Side-chain changes in a nanobody against a bacterial acyl-CoA thioesterase

Target, bacterial acyl-CoA thioesterase: MAVSEYRLRRRVQFYETDAAGIVHFSWFFRYMEEAEHALWREAGLSIHPPGAVIGWPRVAASFDFNRALRFEDEFEVRLRIADMTRRIIRYSCLLTKDEEQIATGTMTIACVRKGPTMRAIDIPDEIAKRLRADD

Starting nanobody binder, numbered sequentially along the chain: EVQLQASGGGLVQPGGSLRLSCAASGIIVSRYSNSWYRQAPGKQREVVATILRDGFTIYQDSVEGRFTISRDMAKNTVYLQMNSLKPEDTAVYFCNAYSYRRGKYDYWGQGTQVTVSS

Folding the sequences together gives this model.
Amino acid sequence: MAVSEYRLRRRVQFYETDAAGIVHFSWFFRYMEEAEHALWREAGLSIHPPGAVIGWPRVAASFDFNRALRFEDEFEVRLRIADMTRRIIRYSCLLTKDEEQIATGTMTIACVRKGPTMRAIDIPDEIAKRLRADD
Amino acid sequence: EVQLQASGGGLVQPGGSLRLSCAASGIIVSRYSNSWYRQAPGKQREVVATILRDGFTIYQDSVEGRFTISRDMAKNTVYLQMNSLKPEDTAVYFCNAYSYRRGKYDYWGQGTQVTVSS
């Protein structure tokens, strides 16, 4: 039941491309987030369930871009949990098209209690036990 | 068996620098996420800096830009370089090694006192 990885298959939509005919860089972050949400669903979790008192703000995200994606390209987003601390989850992300590397990325989220000021807290055991960093 | 030995604390004037060291035995520090915590009198222990297994670092807002966490793999030691120290940095500092993979591993060192005072 512990989940460490998810592979999201996608096809580039026209609205994701820019005037140069390639996917605008900002969409890579959205693809990564789609894969994250799917990873949580695979674990039997929702990252934002109704009435949640726990939040998961992004504290860092990055991409290195190697190749462009164009309208109608089919690609895969491979999201992995690279590390977990008591309060932090860090993902690594690899995008490929036909086994060719398109981009690599990272994203780090923190567990917080929602309120007037977001306060960092330990990841609840019920969530932590369903996720696993793989090495 | 597993030991984390924190050292390098002391008395320093505002604006000064200190380097804390956390020497480990019984584990390899790079296989864990490593953190420095601090606890001021009458306050709860709080995380100050964390370095993840891949080297990614996370800092408490109040110390970002002034403190640097790092590791020396050859010495199996985690460091906290503390620059531009302020009176509010006065606390006992603790090092921690944490891993949640096939089980929960949570090791703590003893504290080292940092006092920033004129």

All structures and binding outcomes here are computed predictions, and none has been measured in an assay.

1. The first candidate changes binder Leu52 to Tyr in CDR2, and Tyr98 to Arg and Tyr100 to Thr in CDR3. On the target, Leu52 rests against Asp83 and Arg90, Tyr98 against Thr85 and Arg86, and Tyr100 against Ala128 and Lys129. The prediction reads as a loss in affinity, so the starting design remains the current lead. No reliable binding mode emerges. Arg98 may repel target Arg86, but the three changes cannot be judged separately.

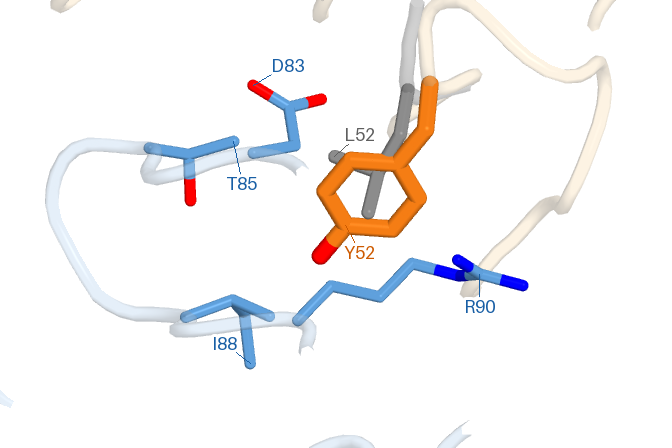
Leu52 to Tyr, with the old side chain in gray, the new one in orange, and target Asp83, Thr85, Ile88 and Arg90 in blue. Dashes in these pictures mark polar contacts in a single prediction; a bond that most other predictions lack is treated as absent in the text.

2. Binder Leu52, which lies against the target's strand residues Asp83 and Arg90, changes to Arg. Owing to this change, the modelled complex weakens, and Leu is kept. The candidate cannot be placed with confidence. A long, positive side chain probably fits poorly beside target Arg90, even with an acid nearby.

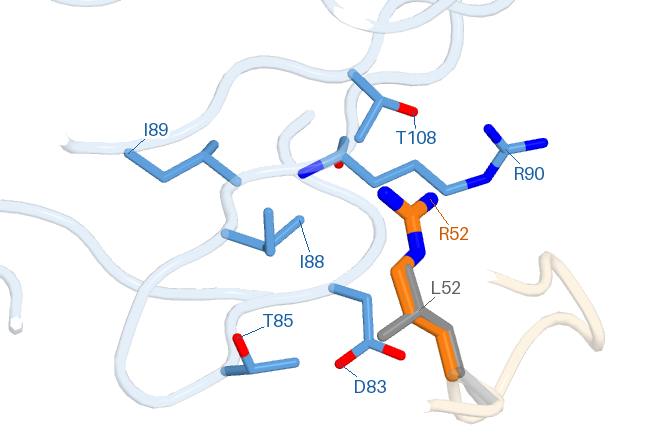
Leu52 to Arg, overlaid on the earlier design's pose, near target Asp83, Thr85, Ile88 and Arg90.

3. Binder Phe56 in CDR2 covers target Ala60, Arg90 and Thr108, and changes to Leu. Against the current lead, this candidate loses on predicted affinity. Its position on the target is uncertain. Leu is still hydrophobic, but likely lacks the broad, flat face needed to span these strand residues.

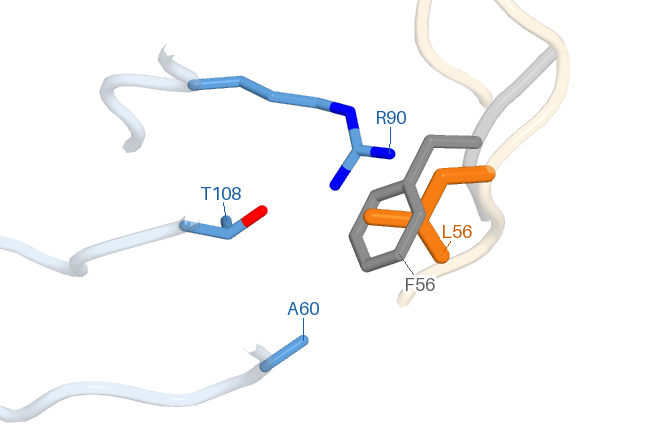
Phe56 to Leu, with target Ala60, Arg90 and Thr108.

4. This candidate combines Ser33 to Asp in CDR1 with Tyr100 to Phe and Arg101 to Lys in CDR3. Ser33 grazes target Met84 and Thr85, Tyr100 meets Ala128 and Lys129, and Arg101 brushes Arg132, Ala133 and Asp135. The computed interaction is weakened, and none of the changes is retained. No dependable pose is found. Asp33 could be repelled by target Asp83, although its effect is not isolated.

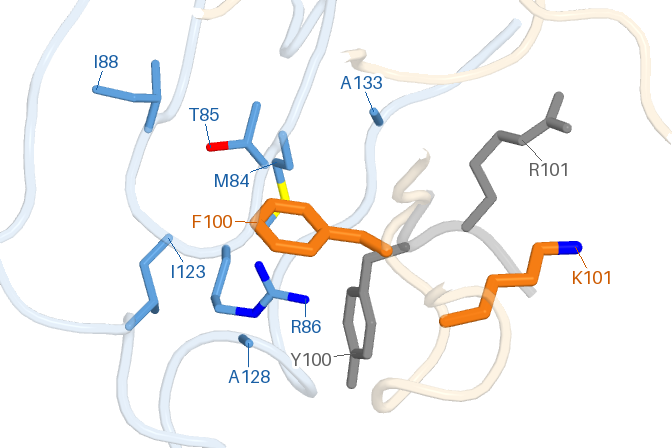
Tyr100 to Phe and Arg101 to Lys, overlaid on the earlier design's pose, near target Met84, Thr85, Arg86, Ala128 and Ala133.

5. Binder Tyr98, in contact with target Thr85 and Arg86, changes to Glu. As a result, predicted affinity rises greatly, and this candidate becomes the current lead. Glu98 still meets Thr85, and adds a salt bridge to Arg86 and a hydrogen bond to its backbone. Binder Tyr100 leaves target Ala128 for Thr85 and Arg86, while framework Val47 reaches target Arg87. Pairing an acid with this basic loop probably drives the gain, perhaps helped by the repacking.

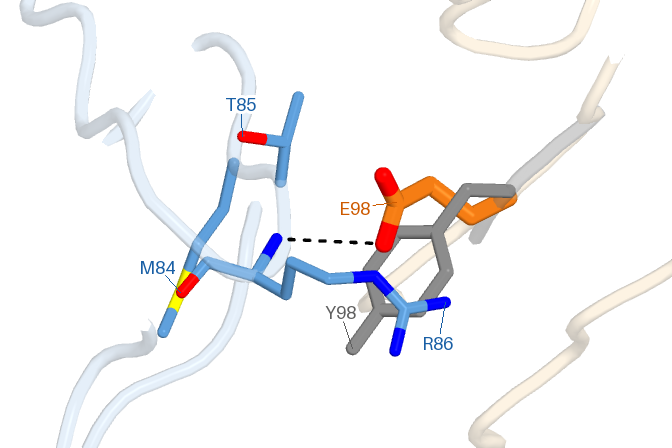
Tyr98 to Glu, with target Met84, Thr85 and Arg86.

6. Binder Ser33, which in the current lead forms a hydrogen bond to target Asp83, changes to Ala. The sequence containing Ala33 is predicted to bind more tightly and takes over as the lead. Ala33 only skims target Asp83, Met84 and Thr85, and the contact between binder Val47 and target Arg87 disappears. These contacts do not explain the gain, but the hydroxyl appears dispensable.

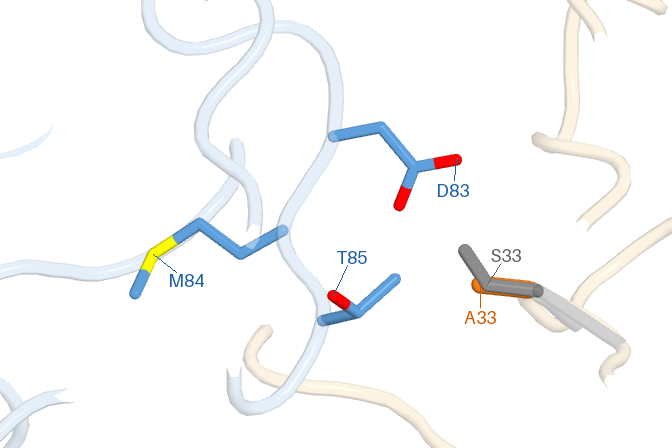
Ser33 to Ala, with target Asp83, Met84 and Thr85.

7. Binder Thr50 changes to Asn in CDR2, with Glu98 to Arg and Arg102 to Phe in CDR3. Thr50 lightly touches target Thr85, while Glu98 and Arg102 form salt bridges with target Arg86 and Asp135, respectively. The prediction reads as a large loss in affinity, and the lead stands. No credible pose results. Removing these charge pairs and setting a positive residue beside target Arg86 are plausible causes, though their shares are unknown.

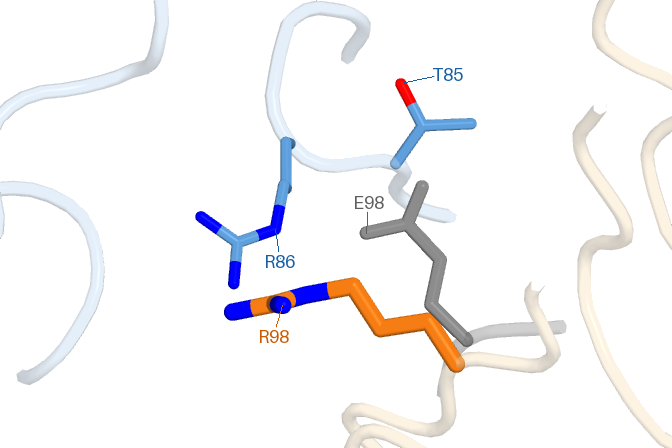
Glu98 to Arg, with target Thr85 and Arg86.

8. Binder Tyr100 changes to Thr. In the current lead, it lies along target Met84, Thr85 and Arg86, and its backbone forms a hydrogen bond with that of target Ala133. Owing to the change, the modelled complex weakens sharply, so Tyr stays. Thr100 touches only Ala133 and no longer makes the backbone bond. The short, branched side chain probably both uncovers the target surface and disturbs the local backbone.

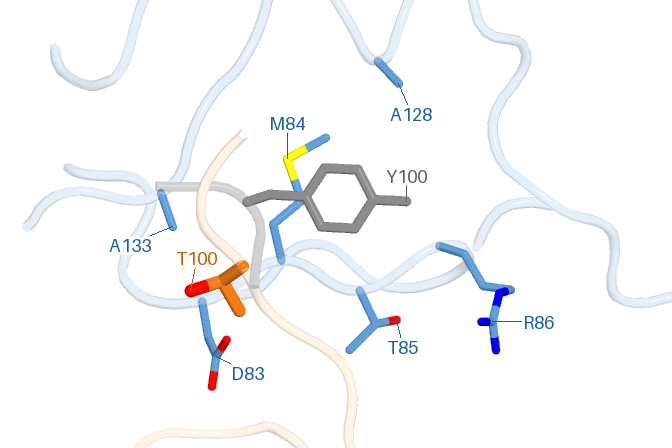
Tyr100 to Thr, with target Met84, Thr85, Arg86 and Ala133.

9. Binder Lys104 in CDR3, in marginal contact with Ala128 on a target helix, changes to Gln. Against the current lead, the candidate loses on computed affinity and is set aside. Gln104 touches Ala128 just as lightly, so the contacts leave this result unexplained.

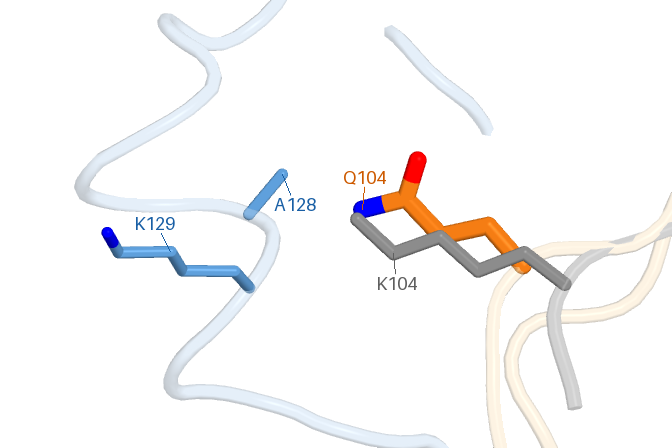
Lys104 to Gln, with target Ala128 and Lys129.

10. Binder Ala33, at the edge of contact with target Asp83, Met84 and Thr85, changes to Arg. In this candidate, the predicted interaction is greatly weakened, and Ala is kept. The binder has no well-defined placement. Although Asp83 offers an opposite charge, the space is probably too narrow for Arg.

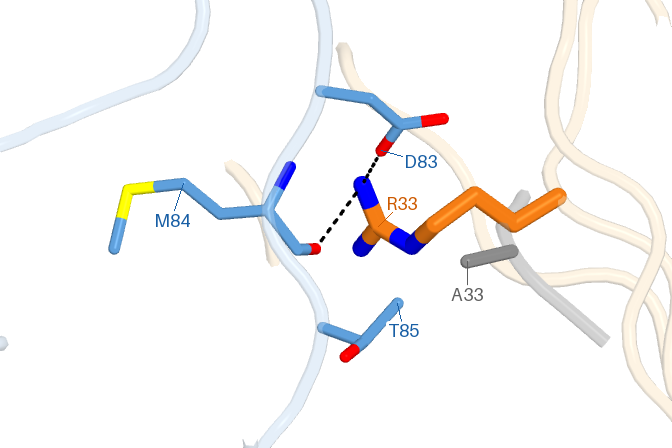
Ala33 to Arg, with target Asp83, Met84 and Thr85.

11. Binder Arg53 in CDR2 changes to Tyr. The Arg lies against target Asp83, forms a salt bridge with it and also bonds to it through its own backbone. It further forms hydrogen bonds to the backbones of target Ala82 and Asp134. As a result of the change, much of the predicted affinity is lost, and the lead is unaltered. No trustworthy pose is obtained. A neutral ring presumably cannot replace the charge and multiple hydrogen-bond donors of Arg.

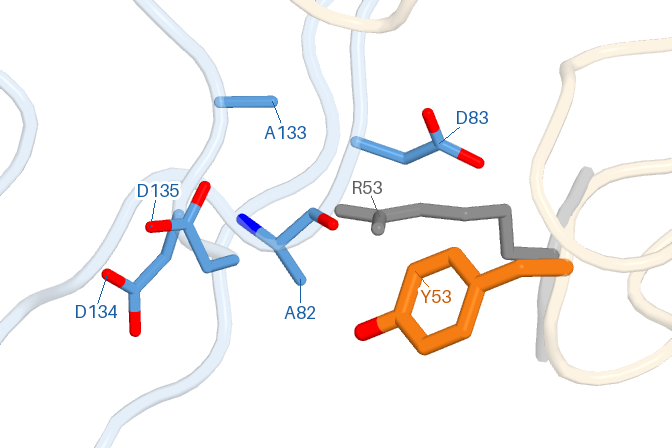
Arg53 to Tyr, overlaid on the earlier design's pose, near target Ala82, Asp83 and Asp134.

12. The same binder Arg53, linking target Ala82, Asp83 and Asp134, changes to Lys. This sequence is expected to bind more loosely, and Arg remains. Lys53 preserves the hydrogen bond to Ala82, along with the packing and backbone bond at Asp83, but loses the salt bridge and the bond to Asp134. Charge alone seems insufficient without the reach and forked shape of the guanidinium group.

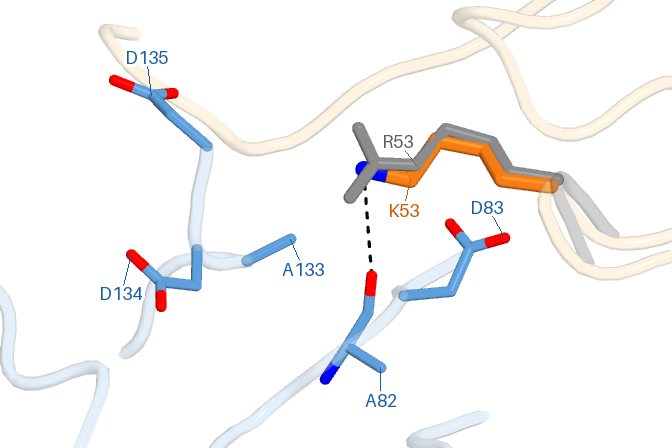
Arg53 to Lys, with target Ala82, Asp83 and Asp134.

13. Binder Tyr100, which covers target Met84, Thr85 and Arg86 and pairs with the backbone of Ala133, changes to Gly. The prediction reads as a loss in affinity, and the change is dropped. The ring's packing is gone, but the backbone bond survives. Binder Arg102 gains packing and a salt bridge with target Asp125, and binder Val47 again meets target Arg87. The surviving bond and new contacts may explain why Gly costs less than Thr.

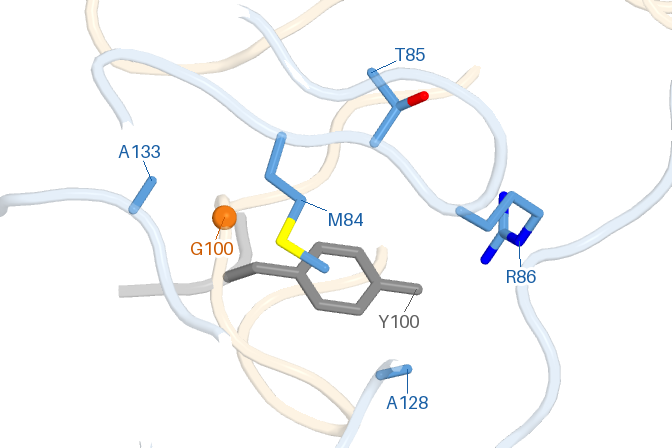
Tyr100 to Gly, with target Met84, Thr85, Arg86 and Ala133.

14. This candidate changes Arg101 to Ser, Lys104 to Tyr and Tyr105 to Leu, all in CDR3. Arg101 rests on target Ala133, Lys104 grazes target Ala128, and Tyr105 has no persistent partner. Owing to these changes, the modelled complex strengthens, and all three pass into the new lead. Ser101 forms a hydrogen bond to the backbone of target Asp134, and Tyr104 forms one to target Arg86. Leu105 still lacks a stable contact. The new hydroxyl bonds may account for the gain, but no single change can be credited.

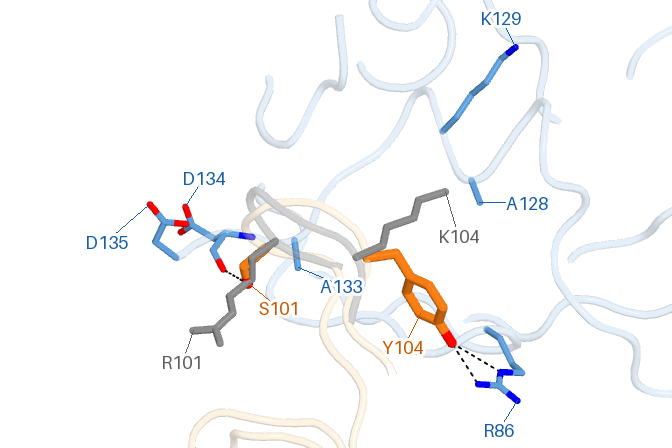
Arg101 to Ser and Lys104 to Tyr, with target Arg86, Ala128, Ala133 and Asp134.

15. Binder Asp54 in CDR2, which sits against target Arg90 in a salt bridge, changes to Thr. Against the current lead, the candidate loses heavily on predicted affinity and is discarded. Thr54 makes only glancing contact with target Ala82, Asp83 and Arg90. The missing charge pair is the likely cause.

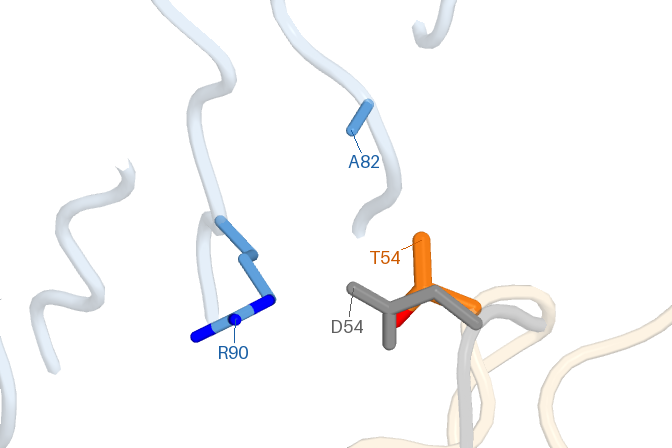
Asp54 to Thr, with target Ala82 and Arg90.

16. Binder Leu52, still against target Asp83 and Arg90, changes to His. In this candidate, the computed interaction is weakened, so Leu is retained. His52 keeps those contacts, reaches target Ile88 and adds a hydrogen bond to Asp83. The extra contacts do not account for the loss, though burying a polar ring may cost more than it returns.

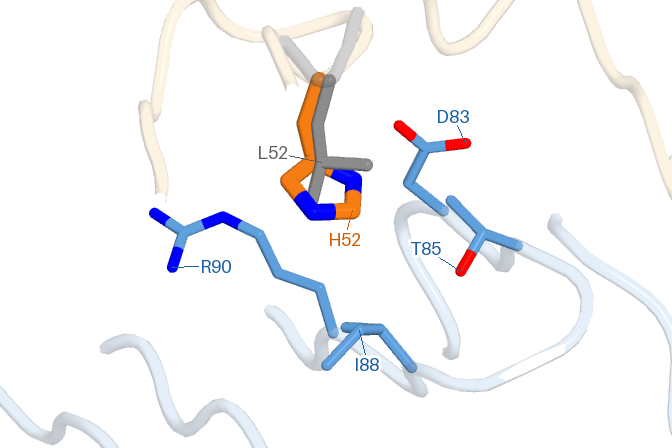
Leu52 to His, with target Asp83, Thr85, Ile88 and Arg90.

17. Binder Leu52 changes to Phe and Phe56 to Val in CDR2, with Asn96 to Asp in CDR3. Leu52 meets target Asp83 and Arg90, Phe56 spans Ala60, Arg90 and Thr108, and Asn96 brushes Arg86. As a result of the changes, predicted affinity falls steeply, and the lead holds. Phe52 additionally reaches target Thr85 and Ile88, and Asp96 forms a salt bridge with target Arg86. However, Val56 retains only Arg90, and binder Asp54 stops packing against that residue. Losing the ring at position 56 may dominate, as candidate 3 suggests, but this combination does not isolate it.

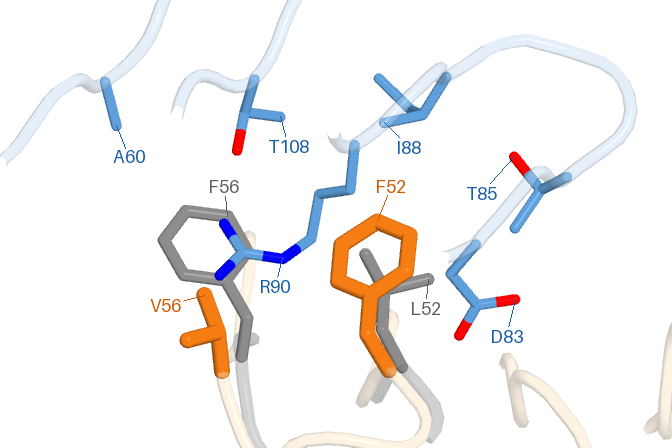
Leu52 to Phe and Phe56 to Val, with target Ala60, Asp83, Thr85, Ile88, Arg90 and Thr108.

The best design overall is candidate 14, which carries Ser33 to Ala, Tyr98 to Glu, Arg101 to Ser, Lys104 to Tyr and Tyr105 to Leu. Its interface is modelled with confidence, and its predicted binding is far stronger than that of the starting design.

Final sequence: EVQLQASGGGLVQPGGSLRLSCAASGIIVSRYANSWYRQAPGKQREVVATILRDGFTIYQDSVEGRFTISRDMAKNTVYLQMNSLKPEDTAVYFCNAESYSRGYLDYWGQGTQVTVSS

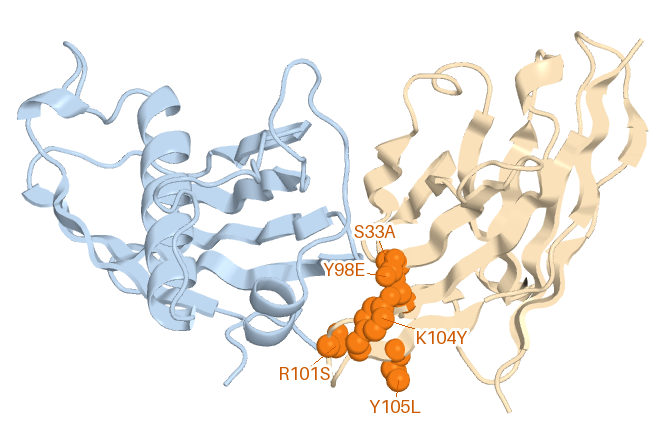
The final complex, with the target in pale blue, the binder in pale orange and the side chains that differ from the start as orange spheres.

The predictions favor a binder that matches the target's charges and covers the surface between them. In CDR2, they favor Arg53 facing target Asp83, an acid at 54 facing target Arg90, aliphatic Leu52 against both, and an aromatic ring at 56 over target Ala60, Arg90 and Thr108. Binder Ile58 contacts target Ile88 but is untested. Position 33 in CDR1 does best with small, nonpolar Ala.

In CDR3, the clearest predicted gain comes from Glu98 pairing with target Arg86, which binder Asp106 and Tyr104 also engage. Tyr100 supplies a ring over target Met84 to Arg86 and a backbone bond to Ala133, while Ser101 and Arg102 hold target Asp134 and Asp135. The hydroxyls at 101 and 104 are supported only as part of a joint change.

The predictions argue against bulk at binder position 33, polar or charged replacements for Leu52, Lys or Tyr in place of Arg53, loss of the acid at 54, and small or aliphatic residues at 56 and 100. A positive residue at 98 also looks unfavorable, although it appears only alongside other changes.